# Reading a nanobody interface on an Imm33 domain protein

A histidine sat beside a proline on a helical stretch of the target, offering a ring that could both pack against a neighbour and hydrogen-bond to it. That was our landmark on the immunity protein Imm33 domain-containing protein from Actinomycetes, and the binder facing it was a nanobody. Every structure and outcome here was predicted by a model, and none was tested experimentally.

The target sequence: MGTFDCIPRAGGCVVSKNVINGVAPVRWMVRHEPLNPMDNGWRVFSGIDTDEFIADPHNMAVVDYNTLCDIEPACIPVFALPAGSDIQLIIDDEGRRRWFDSNSGDELLF

The starting nanobody: QVQLVESGGGMVQPGGSLRLSCAASGFTVRDAAMSWVRRAPGKGPEWVSTISGGDGKTDYADSVKGRFTISRDNAKNTLYLQMNSLKPEDTALYYCAKWEWRRYVIIFYWGQGTQVTVSS

The predicted pose of the binder on its target:
């Protein structure tokens, strides 16, 4: 335990309740252009989220990005990626977190 | 163009009540999924409550469940948050928000907020 605000004024993001409630880990994130300054544009999903699940606002929550980082620290290094980013998190058999660009398939190294 | 104007905030003692209003224009409140989101001093946004378009199904954050009630008046195109049994930790800027999905994009509109301060 023992997490803290790693990113000052990181803003809010939209996160699947499956991630927030610990049902499934982060699997996929996209960054949109935000309409207001308190929304950093990140949208965060688990691997079990169907299109139907994501389309239901009751299944999504707005949280501080640092709250997401407390749940999945691998989200810390990707925070600064630009709007338009579309990335996937793979957790291997050893628990190692690896990020991949969804379009190119290239691994992102931090 | 979507516009959301919150009102009804103010100062209140612990245990008190307030009703927040959100006048909406540019869309029909009955058809939209809408939420209340709050931002406490020095913290990021925190989801409070959501009401579905159409059937009006509601959901609440655990921290407010049983104390806050989201509702709407379709004739006035207005969203409400009834806040009872207020606590100092409810002190925050409260935003009315509208959800919109465009293909793979989740758009989240919200207003300028109305301040709620709970203190002795």
């Amino acid at each position: 335990m023992g997490t803290f605000d790693c990113i000052p004024r990181a803003g809010g993001c939209v996160v699947s309740k499956n991630v927030i409630n610990g049902v499934a880990p982060v699997r996929w994130m996209v960054r949109h252009e935000p309409l207001n300054p308190m929304d950093n544009g990140w949208r965060v999903f688990s691997g079990i989220d169907t299109d139907e699940f994501i389309a239901d606002p009751h299944n999504m929550a707005v949280v501080d990005y640092n709250t997401l980082c407390d749940i999945e620290p691998a989200c810390i290094p990707v925070f600064a990626l630009p709007a338009g980013s579309d990335i996937q998190l793979i957790i291997d058999d050893e628990g190692r977190r690896r990020w991949f660009d969804s379009n190119s398939g290239d691994e992102l190294l931090f | 163009q979507v516009q959301l104007v919150e009102s009804g905030g103010g100062m209140v003692q612990p245990g008190g009540s307030l009703r927040l209003s959100c006048a909406a224009s540019g869309f029909t409140v009955r058809d939209a999924a809408m939420s209340w989101v709050r931002r406490a001093p020095g913290k990021g946004p925190e989801w409070v409550s959501t009401i579905s378009g159409g059937d009006g199904k509601t959901d609440y954050a655990d921290s407010v469940k049983g104390r806050f009630t989201i509702s709407r008046d379709n004739a006035k195109n207005t969203l409400y948050l009834q806040m009872n049994s207020l606590k100092p930790e409810d002190t925050a800027l409260y935003y009315c928000a509208k959800w919109e999905w465009r293909r793979y994009v989740i758009i989240f509109y919200w207003g300028q907020g109305t301040q709620v301060t709970v203190s002795s």

Numbering ran sequentially along each chain, without an antibody scheme. The binder's CDR2 gathered around that histidine, target H58, while its framework made backbone hydrogen bonds with target V62 and D64. CDR3 reached from target P57 across the strands to the loop holding H32 and L35. Each mutant was made from the best design so far, the incumbent, and compared with it.

## CDR3 against the strands and loop

Our first change, F108->L in CDR3, outperformed the starting design in silico. The phenylalanine had rested on target V62, whereas the leucine settled against V14, another strand residue. Both side chains were hydrophobic, so the advantage probably lay in shape. This mutant became the incumbent.

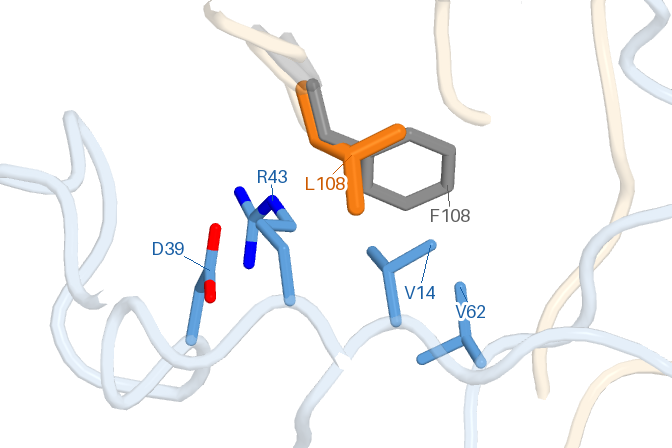
F108->L with target V14, D39, R43 and V62, showing the old side chain in gray, the new one in orange and the target's residues in blue. Here and below, any dashes link polar atoms that lie close in one sampled model; the discussion ignores those that don't recur across predictions.

V105->Y, nearby in CDR3, made no appreciable difference to the prediction. Valine and tyrosine each leaned on target H32, and the larger ring found no additional partner. The incumbent kept its valine.

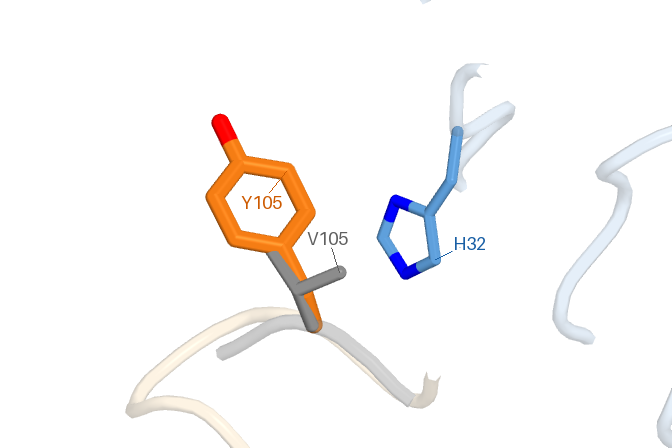
V105->Y beside target H32.

W99->T, near the beginning of CDR3, was predicted to destabilize the complex severely. Consider what the tryptophan had covered: target V14, P57, M60 and V62, a hydrophobic patch running from strands to helix. Threonine held no consistent contact, presumably for lack of reach. Binder W101 picked up packing on target I54, but that did not rescue the mutant.

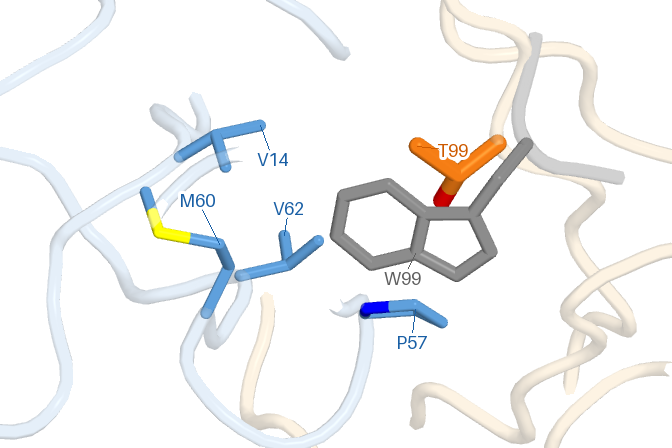
W99->T facing target V14, P57, M60 and V62.

With L108->M, the computed result was level with the incumbent, so leucine stayed. Methionine traded the packing on target V14 for glancing contact with V14, L35, D39, R43 and V62. Taken with the earlier phenylalanine, this suggested that a flexible, nonaromatic side chain mattered more here than any particular partner.

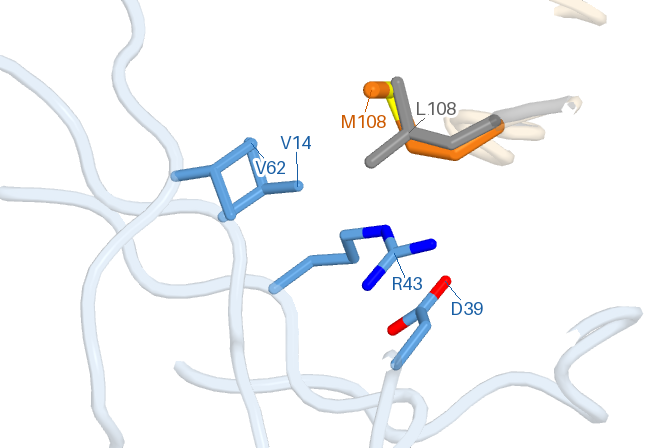
L108->M among target V14, D39, R43 and V62.

The W99->I mutant underperformed in silico by a wide margin. Isoleucine only grazed target P57 and let go of the rest of the patch, while binder W101 exchanged packing on target P57 for I54. Hydrophobic character alone apparently could not replace the broad indole ring.

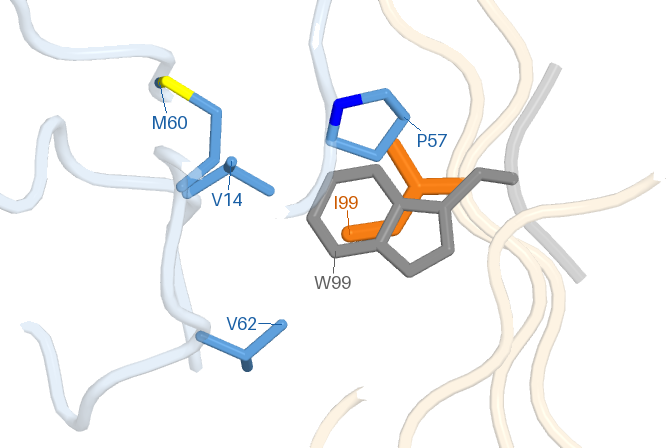
W99->I with target V14, P57, M60 and V62.

W99->F underperformed too, though the predicted loss was less severe. Phenylalanine just brushed target V14 and V62, and binder W101 again picked up target I54. An aromatic ring seemed a partial substitute, but of the residues tried, only tryptophan spanned the patch. It remained in place.

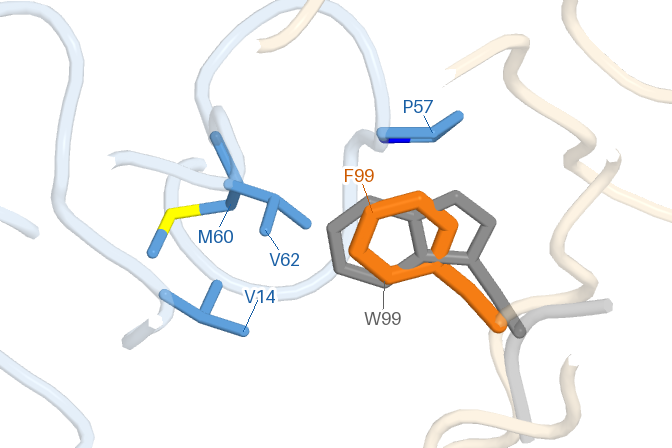
W99->F opposite target V14, P57, M60 and V62.

## Around the histidine and out to the loop

A33->Y, in CDR1, left the modelled stability essentially unchanged. Alanine had touched target P57, and tyrosine extended that contact to H58. Meanwhile binder T50 and W101 both came away from P57, with W101 gaining target I54. Gains and losses may have cancelled, and alanine was retained.

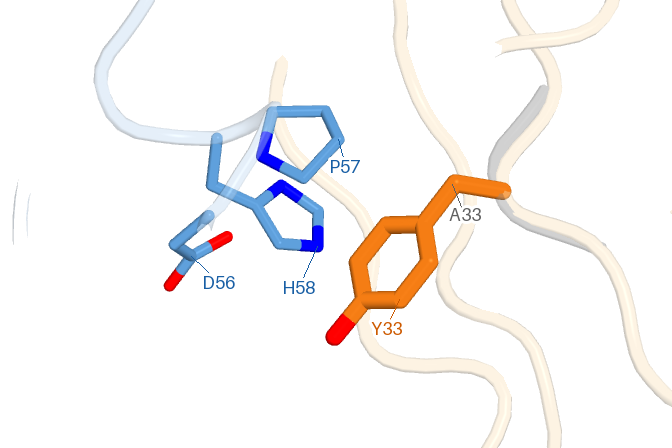
A33->Y near target D56, P57 and H58.

In CDR2, D59->Q was predicted to destabilize the complex. The aspartate had formed a salt bridge with target K17 and lain against H58. Glutamine kept the packing and hydrogen-bonded to both, but it carried no charge, and binder W47 lost its contact with target A61. The likely lesson was that neutral hydrogen bonds did not repay the lost ion pair, and the incumbent stood.

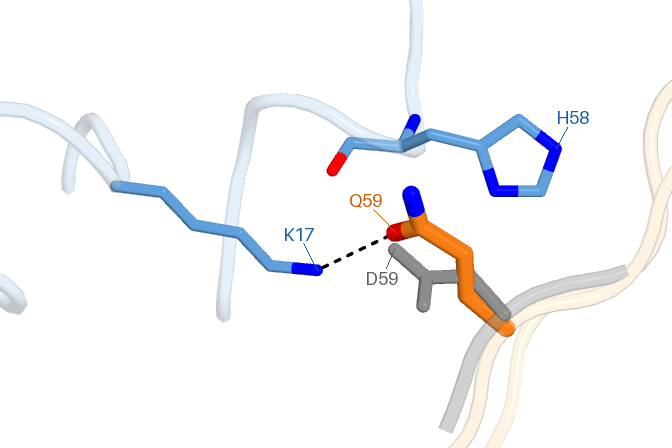
D59->Q with target K17 and H58.

I107->V, in CDR3, tied with the incumbent in silico and was not carried forward. One carbon shorter, valine still reached L35 on the target's loop, and binder W110 gained a contact with target D39. Either branched hydrophobe appeared adequate.

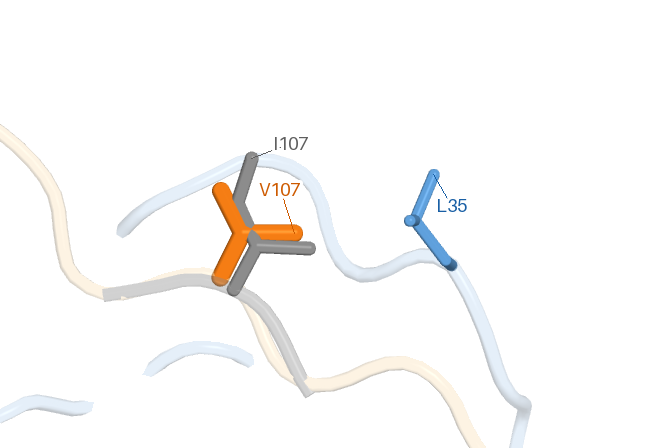
I107->V next to target L35.

The prediction hardly moved for T58->Q in the binder's CDR2. Threonine and glutamine alike only skimmed target H58, so there was probably little to gain or lose. Threonine stayed.

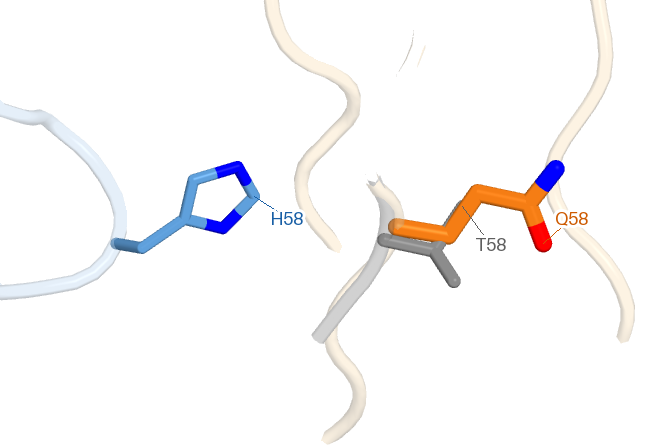
Binder T58->Q alongside target H58.

## Close quarters at P57 and H58

S52->Y, also in CDR2, underperformed drastically in silico. The serine had made a hydrogen bond to target H58. With tyrosine, the binder could not be placed reliably, which left us no new contacts to interpret. Tyrosine still carried a hydroxyl, but on a long, rigid ring that plausibly did not fit.

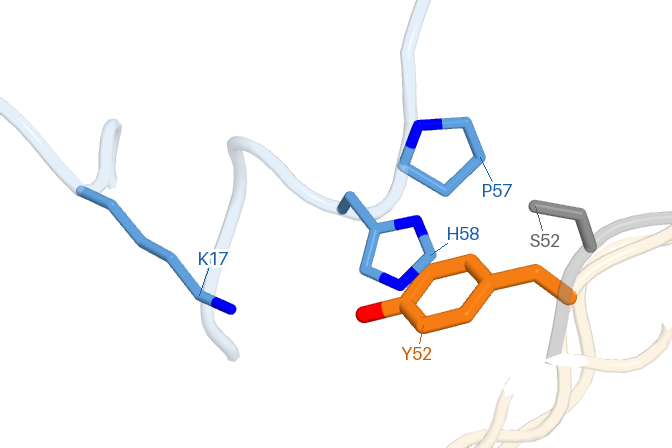
S52->Y with target K17, P57 and H58.

For S52->L, the prediction was a strongly destabilized complex. Leucine lay against target P57 and H58, but its side chain could not hydrogen-bond. Binder W47 also lost target A61, and binder T50 lost P57. Both replacements pointed toward a need for something small and polar, and the incumbent kept serine.

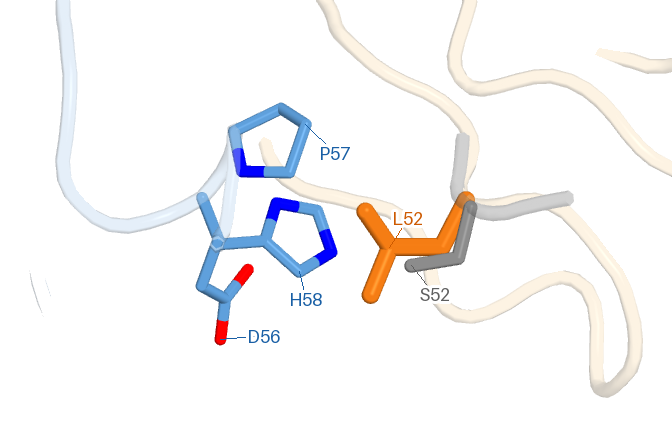
S52->L against target D56, P57 and H58.

T50->E, another CDR2 change, underperformed in silico. Threonine had packed against target P57 and H58. Glutamate gave up P57, yet made a salt bridge with target K17 and hydrogen bonds to the side chain and backbone of H58. Notice the cost elsewhere: binder W101 lost both its hydrogen bond to the backbone of target I54 and its packing on P57. Those losses, or the price of partly burying a charge, may have outweighed the new bonds. The change was dropped.

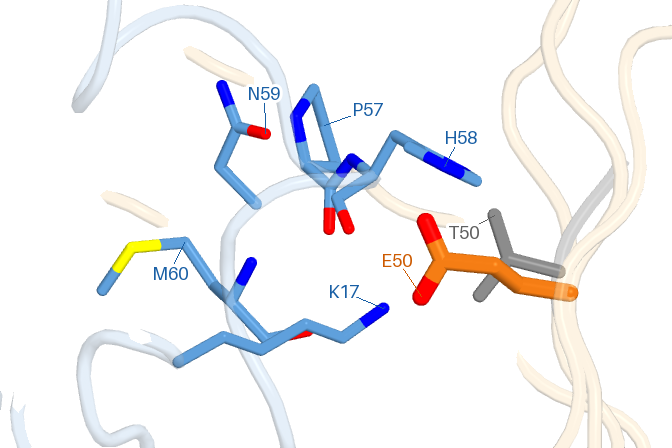
T50->E amid target K17, P57, H58, N59 and M60.

Back in CDR1, A33->V was predicted to destabilize the complex. Valine met target P57 as alanine had, but binder T50 lost its hold on that proline. Tyrosine had caused the same loss without a penalty, so size alone was no explanation. Perhaps valine lacked the compensating reach to target H58. Alanine remained.

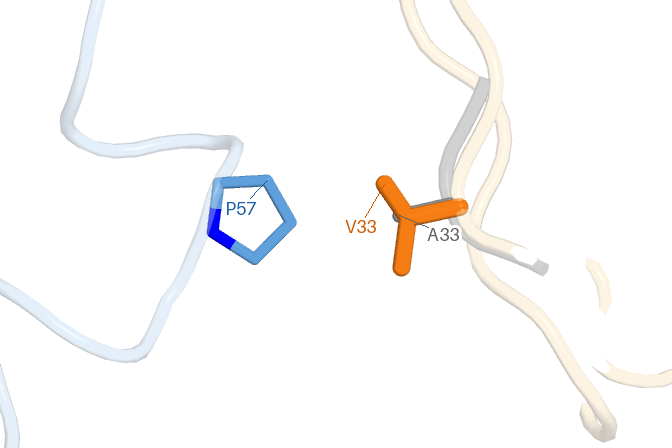
A33->V beside target P57.

## From the H32 loop to the helix

V105->Q, in CDR3, was predicted to stabilize the complex and gave us a new incumbent, which also carried L108. Glutamine rested on target H32, as valine and tyrosine had, and binder W110 gained target D39. That same gain had accompanied the neutral I107->V, so the contacts did not really explain the result. A flexible polar side chain may simply have suited the histidine's surroundings.

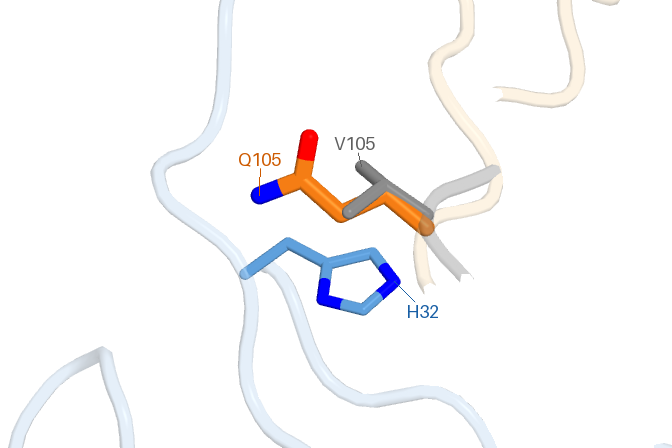
V105->Q next to target H32.

On this new background, S52->L again underperformed heavily in silico. Packing on target P57 and H58 once more replaced the hydrogen bond to H58. Binder T50 lost P57, binder W110 lost target D39, and binder W101 swapped its hydrogen bond to target I54 for packing. The missing serine bond, common to both leucine mutants, was a likely cause, and serine stayed.

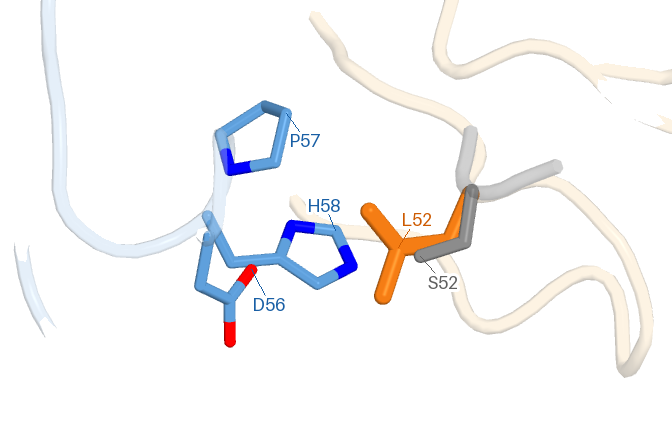
S52->L with target D56, P57 and H58.

W101->I, in CDR3, outperformed the incumbent in silico and took its place. Isoleucine preserved the packing on target A55 and P57 while giving up the hydrogen bond to the backbone of I54. Further along CDR3, Y104 gained target W28 and I106 gained target V14, although binder T50 and D59 lost packing on P57 and H58, respectively. A more compact residue against the helix may have let CDR3 settle onto the strands.

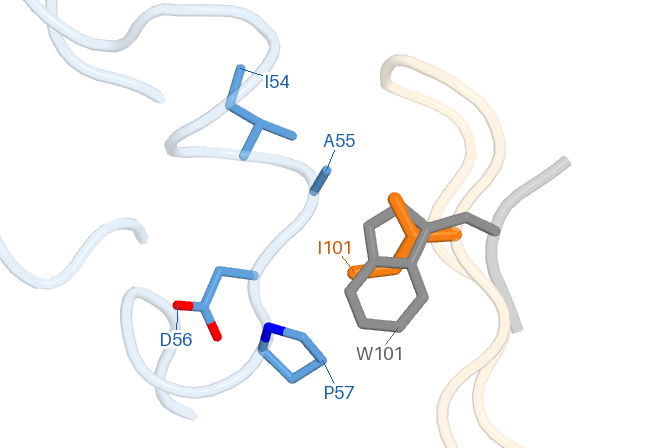
W101->I along target I54, A55, D56 and P57.

I101->F was predicted to destabilize the complex, so isoleucine was kept. Phenylalanine touched the same target residues, A55 and P57, and binder T50 regained P57. However, binder Y104 and I106 surrendered their contacts with target W28 and V14. This fitted the idea that an aromatic ring here hindered packing further along CDR3.

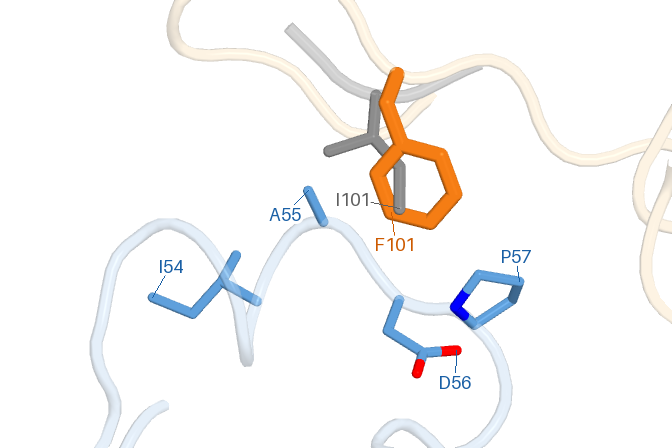
I101->F along target I54, A55, D56 and P57.

## What the target wanted

The best design combined F108->L, V105->Q and W101->I, all in CDR3, and it far outperformed the start in silico.

Its sequence: QVQLVESGGGMVQPGGSLRLSCAASGFTVRDAAMSWVRRAPGKGPEWVSTISGGDGKTDYADSVKGRFTISRDNAKNTLYLQMNSLKPEDTALYYCAKWEIRRYQIILYWGQGTQVTVSS

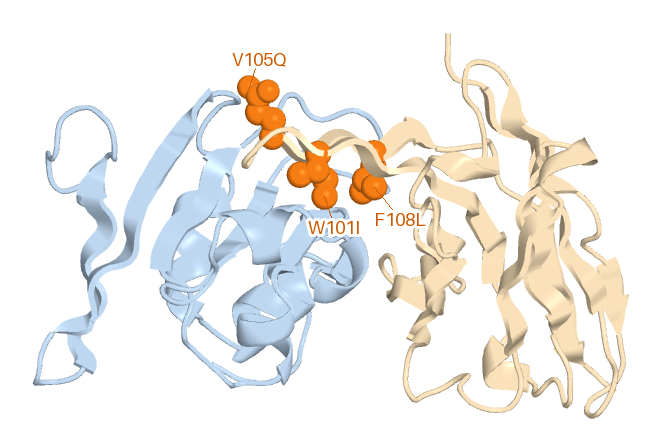
The whole final complex, with the target in pale blue, the binder in pale orange and side chains differing from the start as orange spheres.

So what did the predictions favor? They relied on binder W99 spanning target V14, P57, M60 and V62, on a small hydrogen-bonding S52 at target H58, and on a negatively charged D59 opposite target K17. The framework's backbone bonds to target V62 and D64 persisted, as did binder I106 against target R43 and F45, though no mutant tested those positions.

Elsewhere on the binder, the predictions favored a compact aliphatic residue at 101, glutamine at 105, and leucine or methionine at 108. Position 33 accepted alanine or tyrosine, while 58 and 107 were indifferent to the changes tried. The things to avoid were a smaller residue at 99, bulk at 52, loss of the charge at 59, glutamate at 50, valine at 33, and aromatic rings at 101 or 108.